The target is the bacteriophage Gp15 protein from Peptostreptococcus.

Target sequence: MDNQKRENLKKTYIRMLQQERFVQASVDISDEYGLYDDLGKDIDDTCGQIEIDDVDSIVDKYEGDVRWLEKNLAIIENRFAYSVKKIIDADESQMMHLKDAFYKMGTEVAPEYEGKPVIEIYWVIRNLLLDGGKSEEFNKIVDDRYDEVVWTRTRPTTMKYWTYWDLDFHKYYTELRRAFIKGILEKTDIEFVVIEENVISLARR

Starting antibody Fv, numbered sequentially along each chain: VH: QVQLVQSGAEVKKPGASVKVSCKASGYTFTLNFVHWVRQAPGQGLEWMGYINTRTGETKYNEKFRGKATMTSDTSASTAYMELSSLRSDDTAVYYCARVDIEDMTLDYWGQGTTVTVSS VL: DIVMTQSPSTLSASVGDRVTITCKASQDIYFLLAWYQQKPGKAPKLLISDAETLLSGVPSRFSGSGSGTEFTLTISSLQPDDFATYFCQQPYDVTLTFGQGTKLEIK

Predicted structure:
Amino acid sequence: MDNQKRENLKKTYIRMLQQERFVQASVDISDEYGLYDDLGKDIDDTCGQIEIDDVDSIVDKYEGDVRWLEKNLAIIENRFAYSVKKIIDADESQMMHLKDAFYKMGTEVAPEYEGKPVIEIYWVIRNLLLDGGKSEEFNKIVDDRYDEVVWTRTRPTTMKYWTYWDLDFHKYYTELRRAFIKGILEKTDIEFVVIEENVISLARR
Amino acid sequence: QVQLVQSGAEVKKPGASVKVSCKASGYTFTLNFVHWVRQAPGQGLEWMGYINTRTGETKYNEKFRGKATMTSDTSASTAYMELSSLRSDDTAVYYCARVDIEDMTLDYWGQGTTVTVSS
Amino acid sequence: DIVMTQSPSTLSASVGDRVTITCKASQDIYFLLAWYQQKPGKAPKLLISDAETLLSGVPSRFSGSGSGTEFTLTISSLQPDDFATYFCQQPYDVTLTFGQGTKLEIK
């Protein structure tokens, strides 16, 4: 009960921190290629900021604060979409550099993985990618075998932030997350397979 | 309490211009875009565009590009929409509305400004 | 532009009735749909976001459902205050569009 609520907030905050690393990738590209004077400040001024602190401190401070969670989820969703919008507006070819950065981040968080059930790497991915405040409720496992995990996505709560900032959700959001996942899978025998738009599989080759 | 208070009704002749104001209070003006929506007599709602109240960046419905000009004054927490070269079919109620950045919906609306264009 | 088509255009009903208003989108908009209530001479008021999420302070007799291209607004037991015009609206595209409206009248 209270333990479950604390654990859910902790998981959600960890996913929000990973999404902040995605935002930072855009800032780094802007700095490297001279796209904007201070993209980080622009993002902060346009979208707001989330509080960065020790995970246990955040959980202690905000456990049970539904309004804080809803506000900060919206902030980090807008920060990601807006940051990518700014990169694409400046130079659409920068999408390749974003995908490379996401792939690299994926390789850096990849676990040591050999001969284990596919479900274990599914949870690595699930615990890092933000899908609203209840990622497990929006991603439902329909098949869990030693060599394959299949799941469905039920509600893409994130899509509205991308359409608001005038970006094609599938061309940008989905492709960047796929690059991150492929990075996580680089040194594994597991393939990320899209069966249908909302039916996805991790399958051992 | 979030409020958007618009300027009063206007009666104009064809060819004139009008500038409608929308003063915001009860929230940080620069964190929420302001949208403009028109409603012609007996008609539905038609989106005209938005302004980023922090940067001045605008997006227009193509139907209104060249007709409407949206601006804002952050020090006054006020958004403006100017309509140029008025015609009788510009007669309508014009609303400003704040976008809710959590849901991307128009959660608070001004009371509306009636613009009547008649010769 | 995404065309939003409401039915019926006008609905007559009595206090206590259950009513349903339908909104159809010209393409898949997932669950990205809002419902507004407008009374004569007043600005629209947001009731429902994301197809089914009631805003704070909206009576529980209002409910929304649907995804993809078809959506409904349901009022489970009409009250006198509910006689108004209702609009659906999609925020899926940058160019926002509204349904033509459904006028709910007292019978």

All structures and binding outcomes here are computational predictions, and none comes from an assay.

Heavy-chain M104 rests against target K160, Y161 and Y164. Will the target be bound less tightly in the model after M104G?

Yes, predicted binding is far weaker, and no reliable complex emerges. Glycine has no side chain, so the likely cause is lost packing against the two aromatic rings and the lysine's carbon chain.

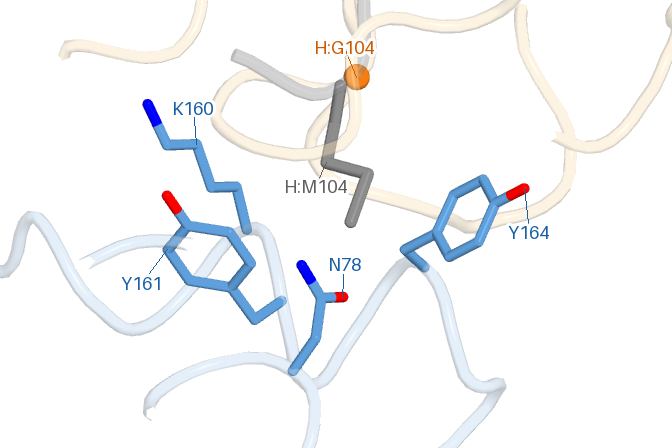
Heavy-chain M104G is overlaid on the earlier pose beside target K160, Y161 and Y164, with the old residue gray, the new one orange and the target blue. These views use one predicted model apiece and draw its polar contacts as dashes; a bond that most other predictions lack is treated as absent in the text.

Heavy-chain T30 has no stable target contact. Heavy-chain E102 touches target A74, makes a backbone hydrogen bond with Y161 and lies near the like-charged E70. What would you expect from T30V+E102S?

Expect much weaker binding. The candidate cannot be placed on the target with confidence. Losing the glutamate's contacts may outweigh any relief of repulsion, but the two mutations are not tested separately.

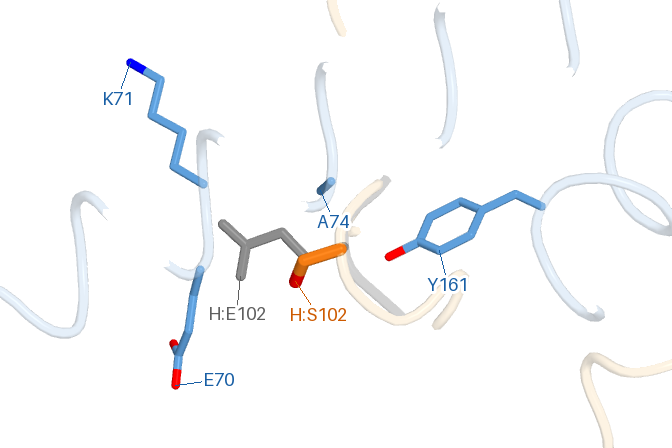
Heavy-chain E102S is shown with target E70, K71, A74 and Y161.

Heavy-chain R54 forms a salt bridge with target D42, lies against D45 and T46, and hydrogen-bonds to T46. Light-chain E52 pairs with target R155. Following heavy-chain R54N + light-chain E52D, how does the candidate compare with the working design?

It is predicted to bind worse, and its position is uncertain. Asparagine lacks arginine's reach and positive charge, so it probably suits this acidic patch less well, though the pair leaves each mutation's share unknown.

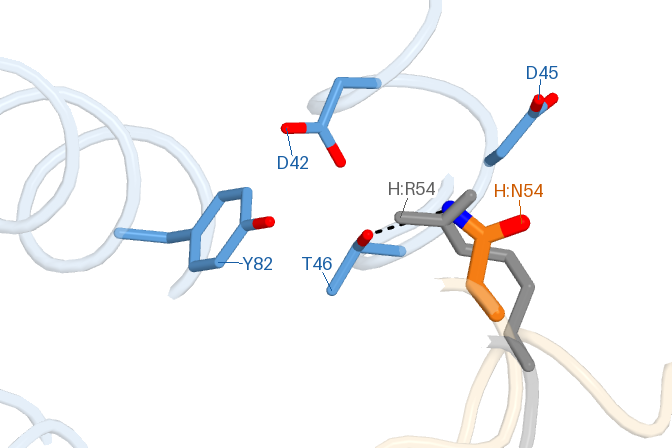
Heavy-chain R54N is shown with target D42, D45, T46 and Y82.

Light-chain Y30 leans on target P156 and M159 and hydrogen-bonds to H170 and E197, while heavy-chain E102 contacts target A74 and Y161. Would heavy-chain E102N + light-chain Y30I be preferred over the working design?

No, the working design is predicted to bind far better. The candidate gives no dependable structure to inspect. Isoleucine cannot make tyrosine's side-chain hydrogen bonds, and asparagine lacks glutamate's length and charge, so either could contribute.

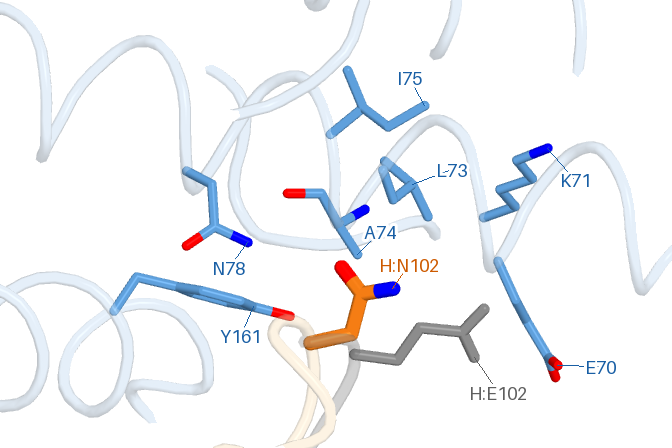
Heavy-chain E102N is overlaid on the earlier pose near target E70, K71, A74 and Y161.

Heavy-chain D103 forms a salt bridge with target K160, and light-chain F31 lies along target R155, P156 and T157. Should heavy-chain D103I + light-chain F31Y be considered a gain-of-binding candidate?

Yes, it gains predicted binding and becomes the working design. Light-chain Y31 keeps the ring contacts and adds hydrogen bonds to the target backbone at P156 and T157. Heavy-chain I103 only grazes target K160, and the salt bridges from heavy-chain E57 and K59 to target K85 and D166 also disappear. The new hydroxyl's hold on the loop may outweigh these losses, but neither mutation can be credited alone.

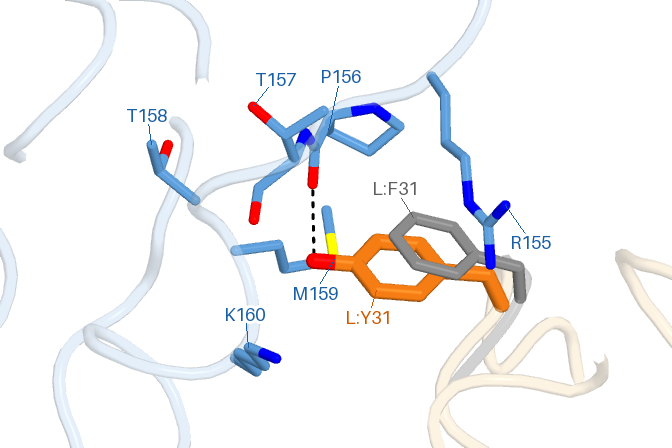
Light-chain F31Y is shown with the target stretch from R155 to K160.

Heavy-chain T30, in CDR-H1, makes no lasting contact with the target. Will modelled binding be less tight after T30I?

Yes, it is predicted to be less tight. Isoleucine makes no lasting contact either, so the contacts do not explain the loss.

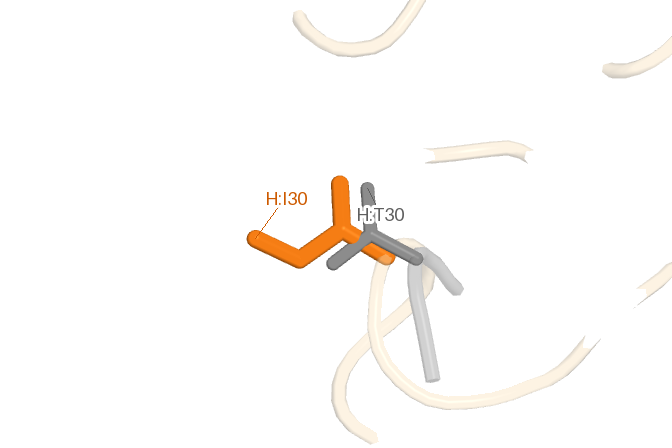
Heavy-chain T30I is shown with no target residue close enough to draw.

Heavy-chain L31 brushes target D45, T46 and C47. Light-chain Y30 sits against target M159 and hydrogen-bonds to H170 and E197. What would you expect from heavy-chain L31T + light-chain Y30D?

Expect weaker binding. The threonine just reaches target T46, and the aspartate trades the tyrosine's contacts for a glancing one with target R155. Heavy-chain E102 is no longer close to target E70. A short acid is probably a poor substitute for a ring that bonded to the acidic E197, though the heavy-chain mutation may also matter.

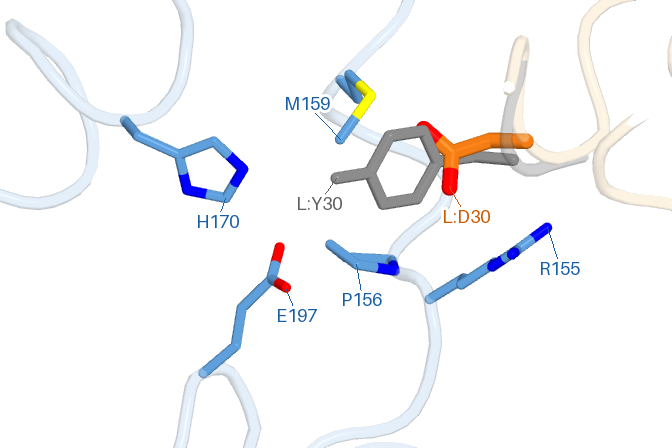
Light-chain Y30D is shown with target R155, M159, H170 and E197.

In the working design, heavy-chain M104 nestles among target N78, K160, Y161 and Y164. Would M104W be preferred for engaging the target?

No, the working design binds far better in the prediction, and the candidate finds no convincing placement. Tryptophan is probably too bulky and rigid here. Together with the glycine result, this suggests a space that needs filling by a flexible side chain of about methionine's size.

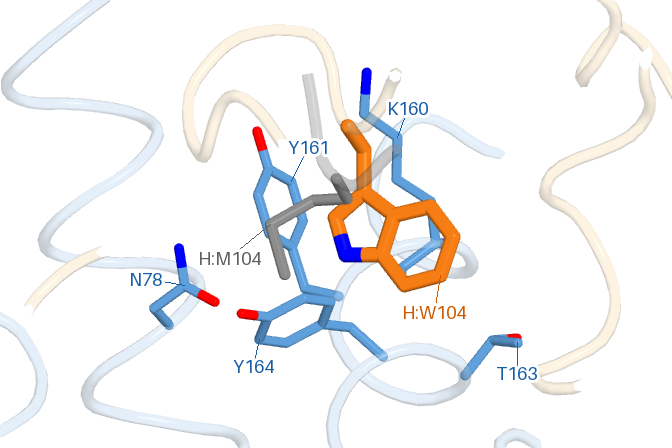
Heavy-chain M104W is shown with target N78, K160, Y161 and Y164.

Light-chain Y31 covers target R155, P156 and T157, hydrogen-bonding to the backbone of the last two, and light-chain E52 pairs with target R155. Following Y31V+E52D, how does the candidate compare with the working design?

Its computed binding is worse. The valine only skims target R155 and T157, while the aspartate keeps the salt bridge. The like charges of heavy-chain E102 and target E70 also separate. Loss of the tyrosine's ring and hydroxyl looks the likelier cause, although this pair does not isolate it.

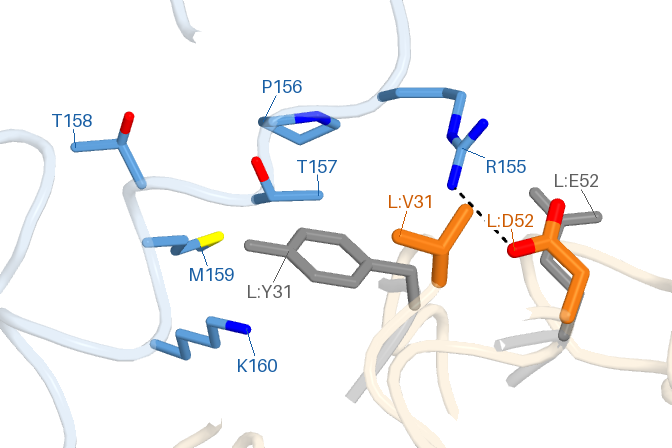
Light-chain Y31V+E52D is shown with the target stretch from R155 to K160.

Light-chain P91, in CDR-L3, makes only faint contact with target T163. Should P91S be considered a gain-of-binding mutation?

Yes, predicted binding improves, and the mutation joins the working design. The serine makes a backbone hydrogen bond with target T163. Replacing proline frees a backbone NH and relaxes the loop's geometry, either of which could allow that bond.

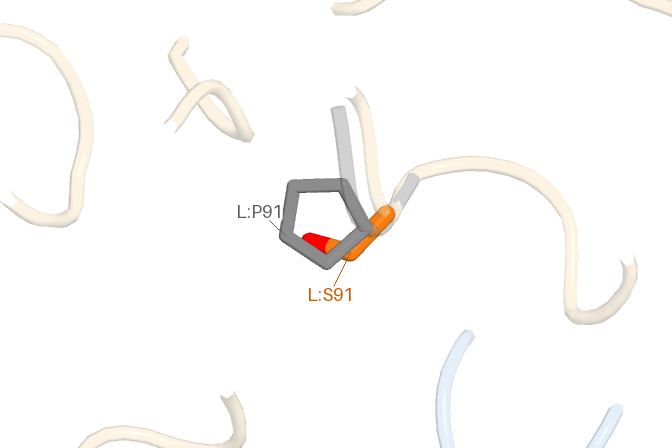
Light-chain P91S is shown without any target residues drawn.

The neighbouring light-chain Y92 presses against target M159 and T163. Will the target be held less tightly in the model after Y92L?

Yes, the predicted hold is weaker. Leucine loses target M159 and scarcely reaches T163. Hydrophobic character alone seems insufficient, and the ring's length and broad face probably help it span both residues.

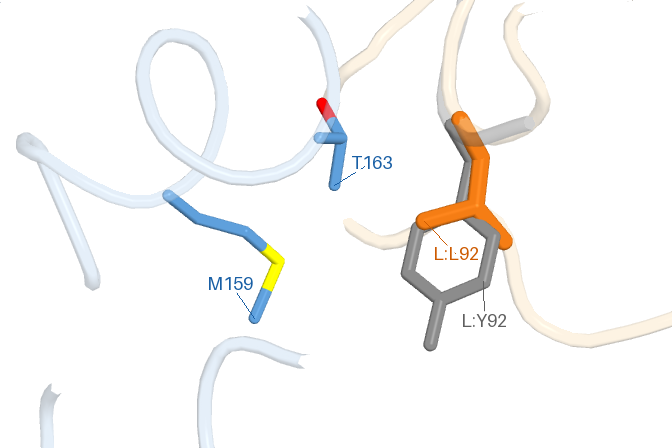
Light-chain Y92L is shown with target M159 and T163.

Heavy-chain E102 now lies against target K71 and A74 and has its backbone hydrogen bond with Y161. Light-chain V94 touches target D166. What would you expect from heavy-chain E102N + light-chain V94S?

Expect much weaker binding. The serine gains a hydrogen bond to target D166, but the asparagine keeps only the contact with target A74. Earlier replacements of this glutamate also accompany large predicted losses, which casts suspicion on E102N, although each comes with a second mutation.

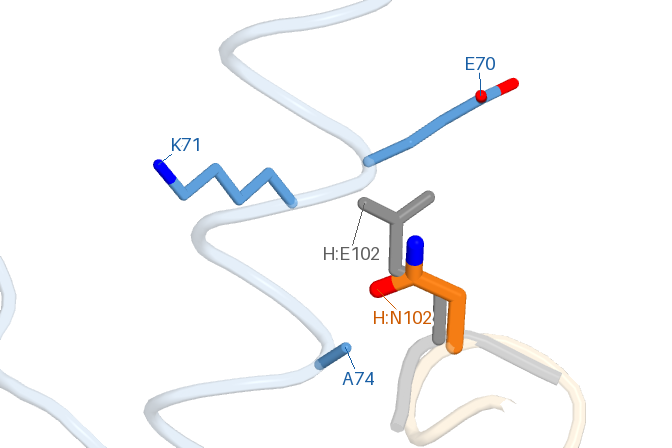
Heavy-chain E102N is shown with target E70, K71 and A74.

Light-chain E52, in CDR-L2, still forms its salt bridge with target R155. Following E52D alone, how does the candidate compare with the working design?

It is predicted to bind better and is carried forward. The salt bridge remains, and light-chain Y31 gains a hydrogen bond to the backbone of target K160. The shorter acid may let the neighbouring loops settle closer to the target. The earlier losses involving E52D therefore probably stem from its partners, heavy-chain R54N and light-chain Y31V, though the surrounding sequence differs.

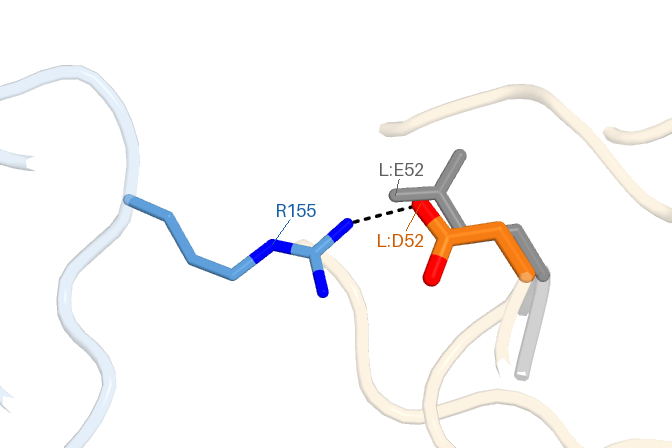
Light-chain E52D is shown with target R155.

In this working design, heavy-chain E102 forms a salt bridge with target R67 and touches A74. Would E102W be preferred for engaging the target?

No, the prediction strongly favors the working design. Tryptophan lies against target K71 and A74, but the salt bridge is gone. This single mutation isolates the position. Since candidates with serine or asparagine also fare badly, glutamate's combination of charge and reach is probably what matters.

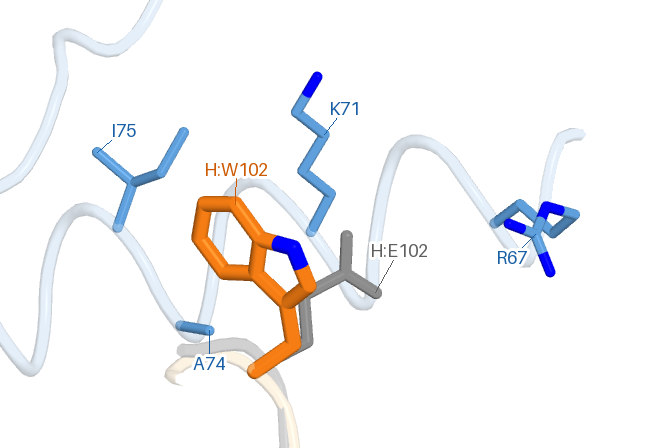
Heavy-chain E102W is shown with target R67, K71, A74 and I75.

Heavy-chain T55, in CDR-H2, has no persistent target contact. Should T55N be considered a gain-of-binding mutation?

No, predicted binding is about the same, and the working design stays. Asparagine also makes no persistent contact, and light-chain Y30 loses its packing against target E197 at no evident cost. Exchanging small polar residues outside the contact surface plausibly changes little.

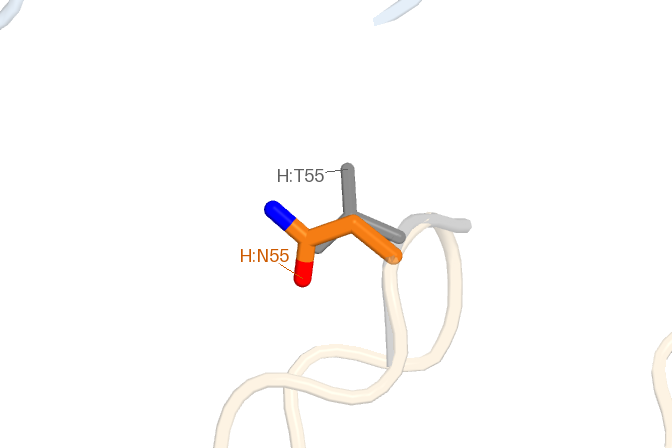
Heavy-chain T55N is shown with no target residue near enough to draw.

The best design overall carries heavy-chain D103I and light-chain F31Y+E52D+P91S, and it is predicted to bind far better than the start, with a confidently modelled interface.

Final sequence: VH: QVQLVQSGAEVKKPGASVKVSCKASGYTFTLNFVHWVRQAPGQGLEWMGYINTRTGETKYNEKFRGKATMTSDTSASTAYMELSSLRSDDTAVYYCARVDIEIMTLDYWGQGTTVTVSS VL: DIVMTQSPSTLSASVGDRVTITCKASQDIYYLLAWYQQKPGKAPKLLISDADTLLSGVPSRFSGSGSGTEFTLTISSLQPDDFATYFCQQSYDVTLTFGQGTKLEIK

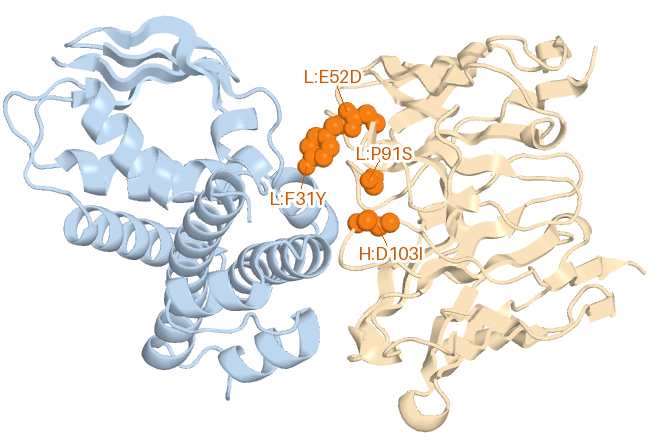
The final complex is shown with the target pale blue, the binder pale orange and the side chains that differ from the start as orange spheres.

On the heavy chain, the predictions favor a flexible, medium-sized hydrophobic residue at 104, where methionine fits among target N78, K160, Y161 and Y164. They favor glutamate at 102, within reach of target R67, and probably arginine at 54, facing the acidic target D42 and D45. Heavy-chain F33 and V99 against target Y164, and heavy-chain K59, paired again with target D166, are untested parts of the interface. The salt bridge from heavy-chain 103 appears dispensable.

On the light chain, they favor tyrosines at 30, 31 and 92 to cover the target from R155 to M159, with the first two also supplying hydrogen bonds. They prefer aspartate at 52 for target R155, and serine over proline at 91 for a backbone bond with target T163.

The predictions argue against emptying or overfilling heavy-chain 104, neutralizing heavy-chain 102, or trading those light-chain rings for smaller side chains. Even positions without a steady contact deserve care, since isoleucine at heavy-chain 30 lowers predicted binding.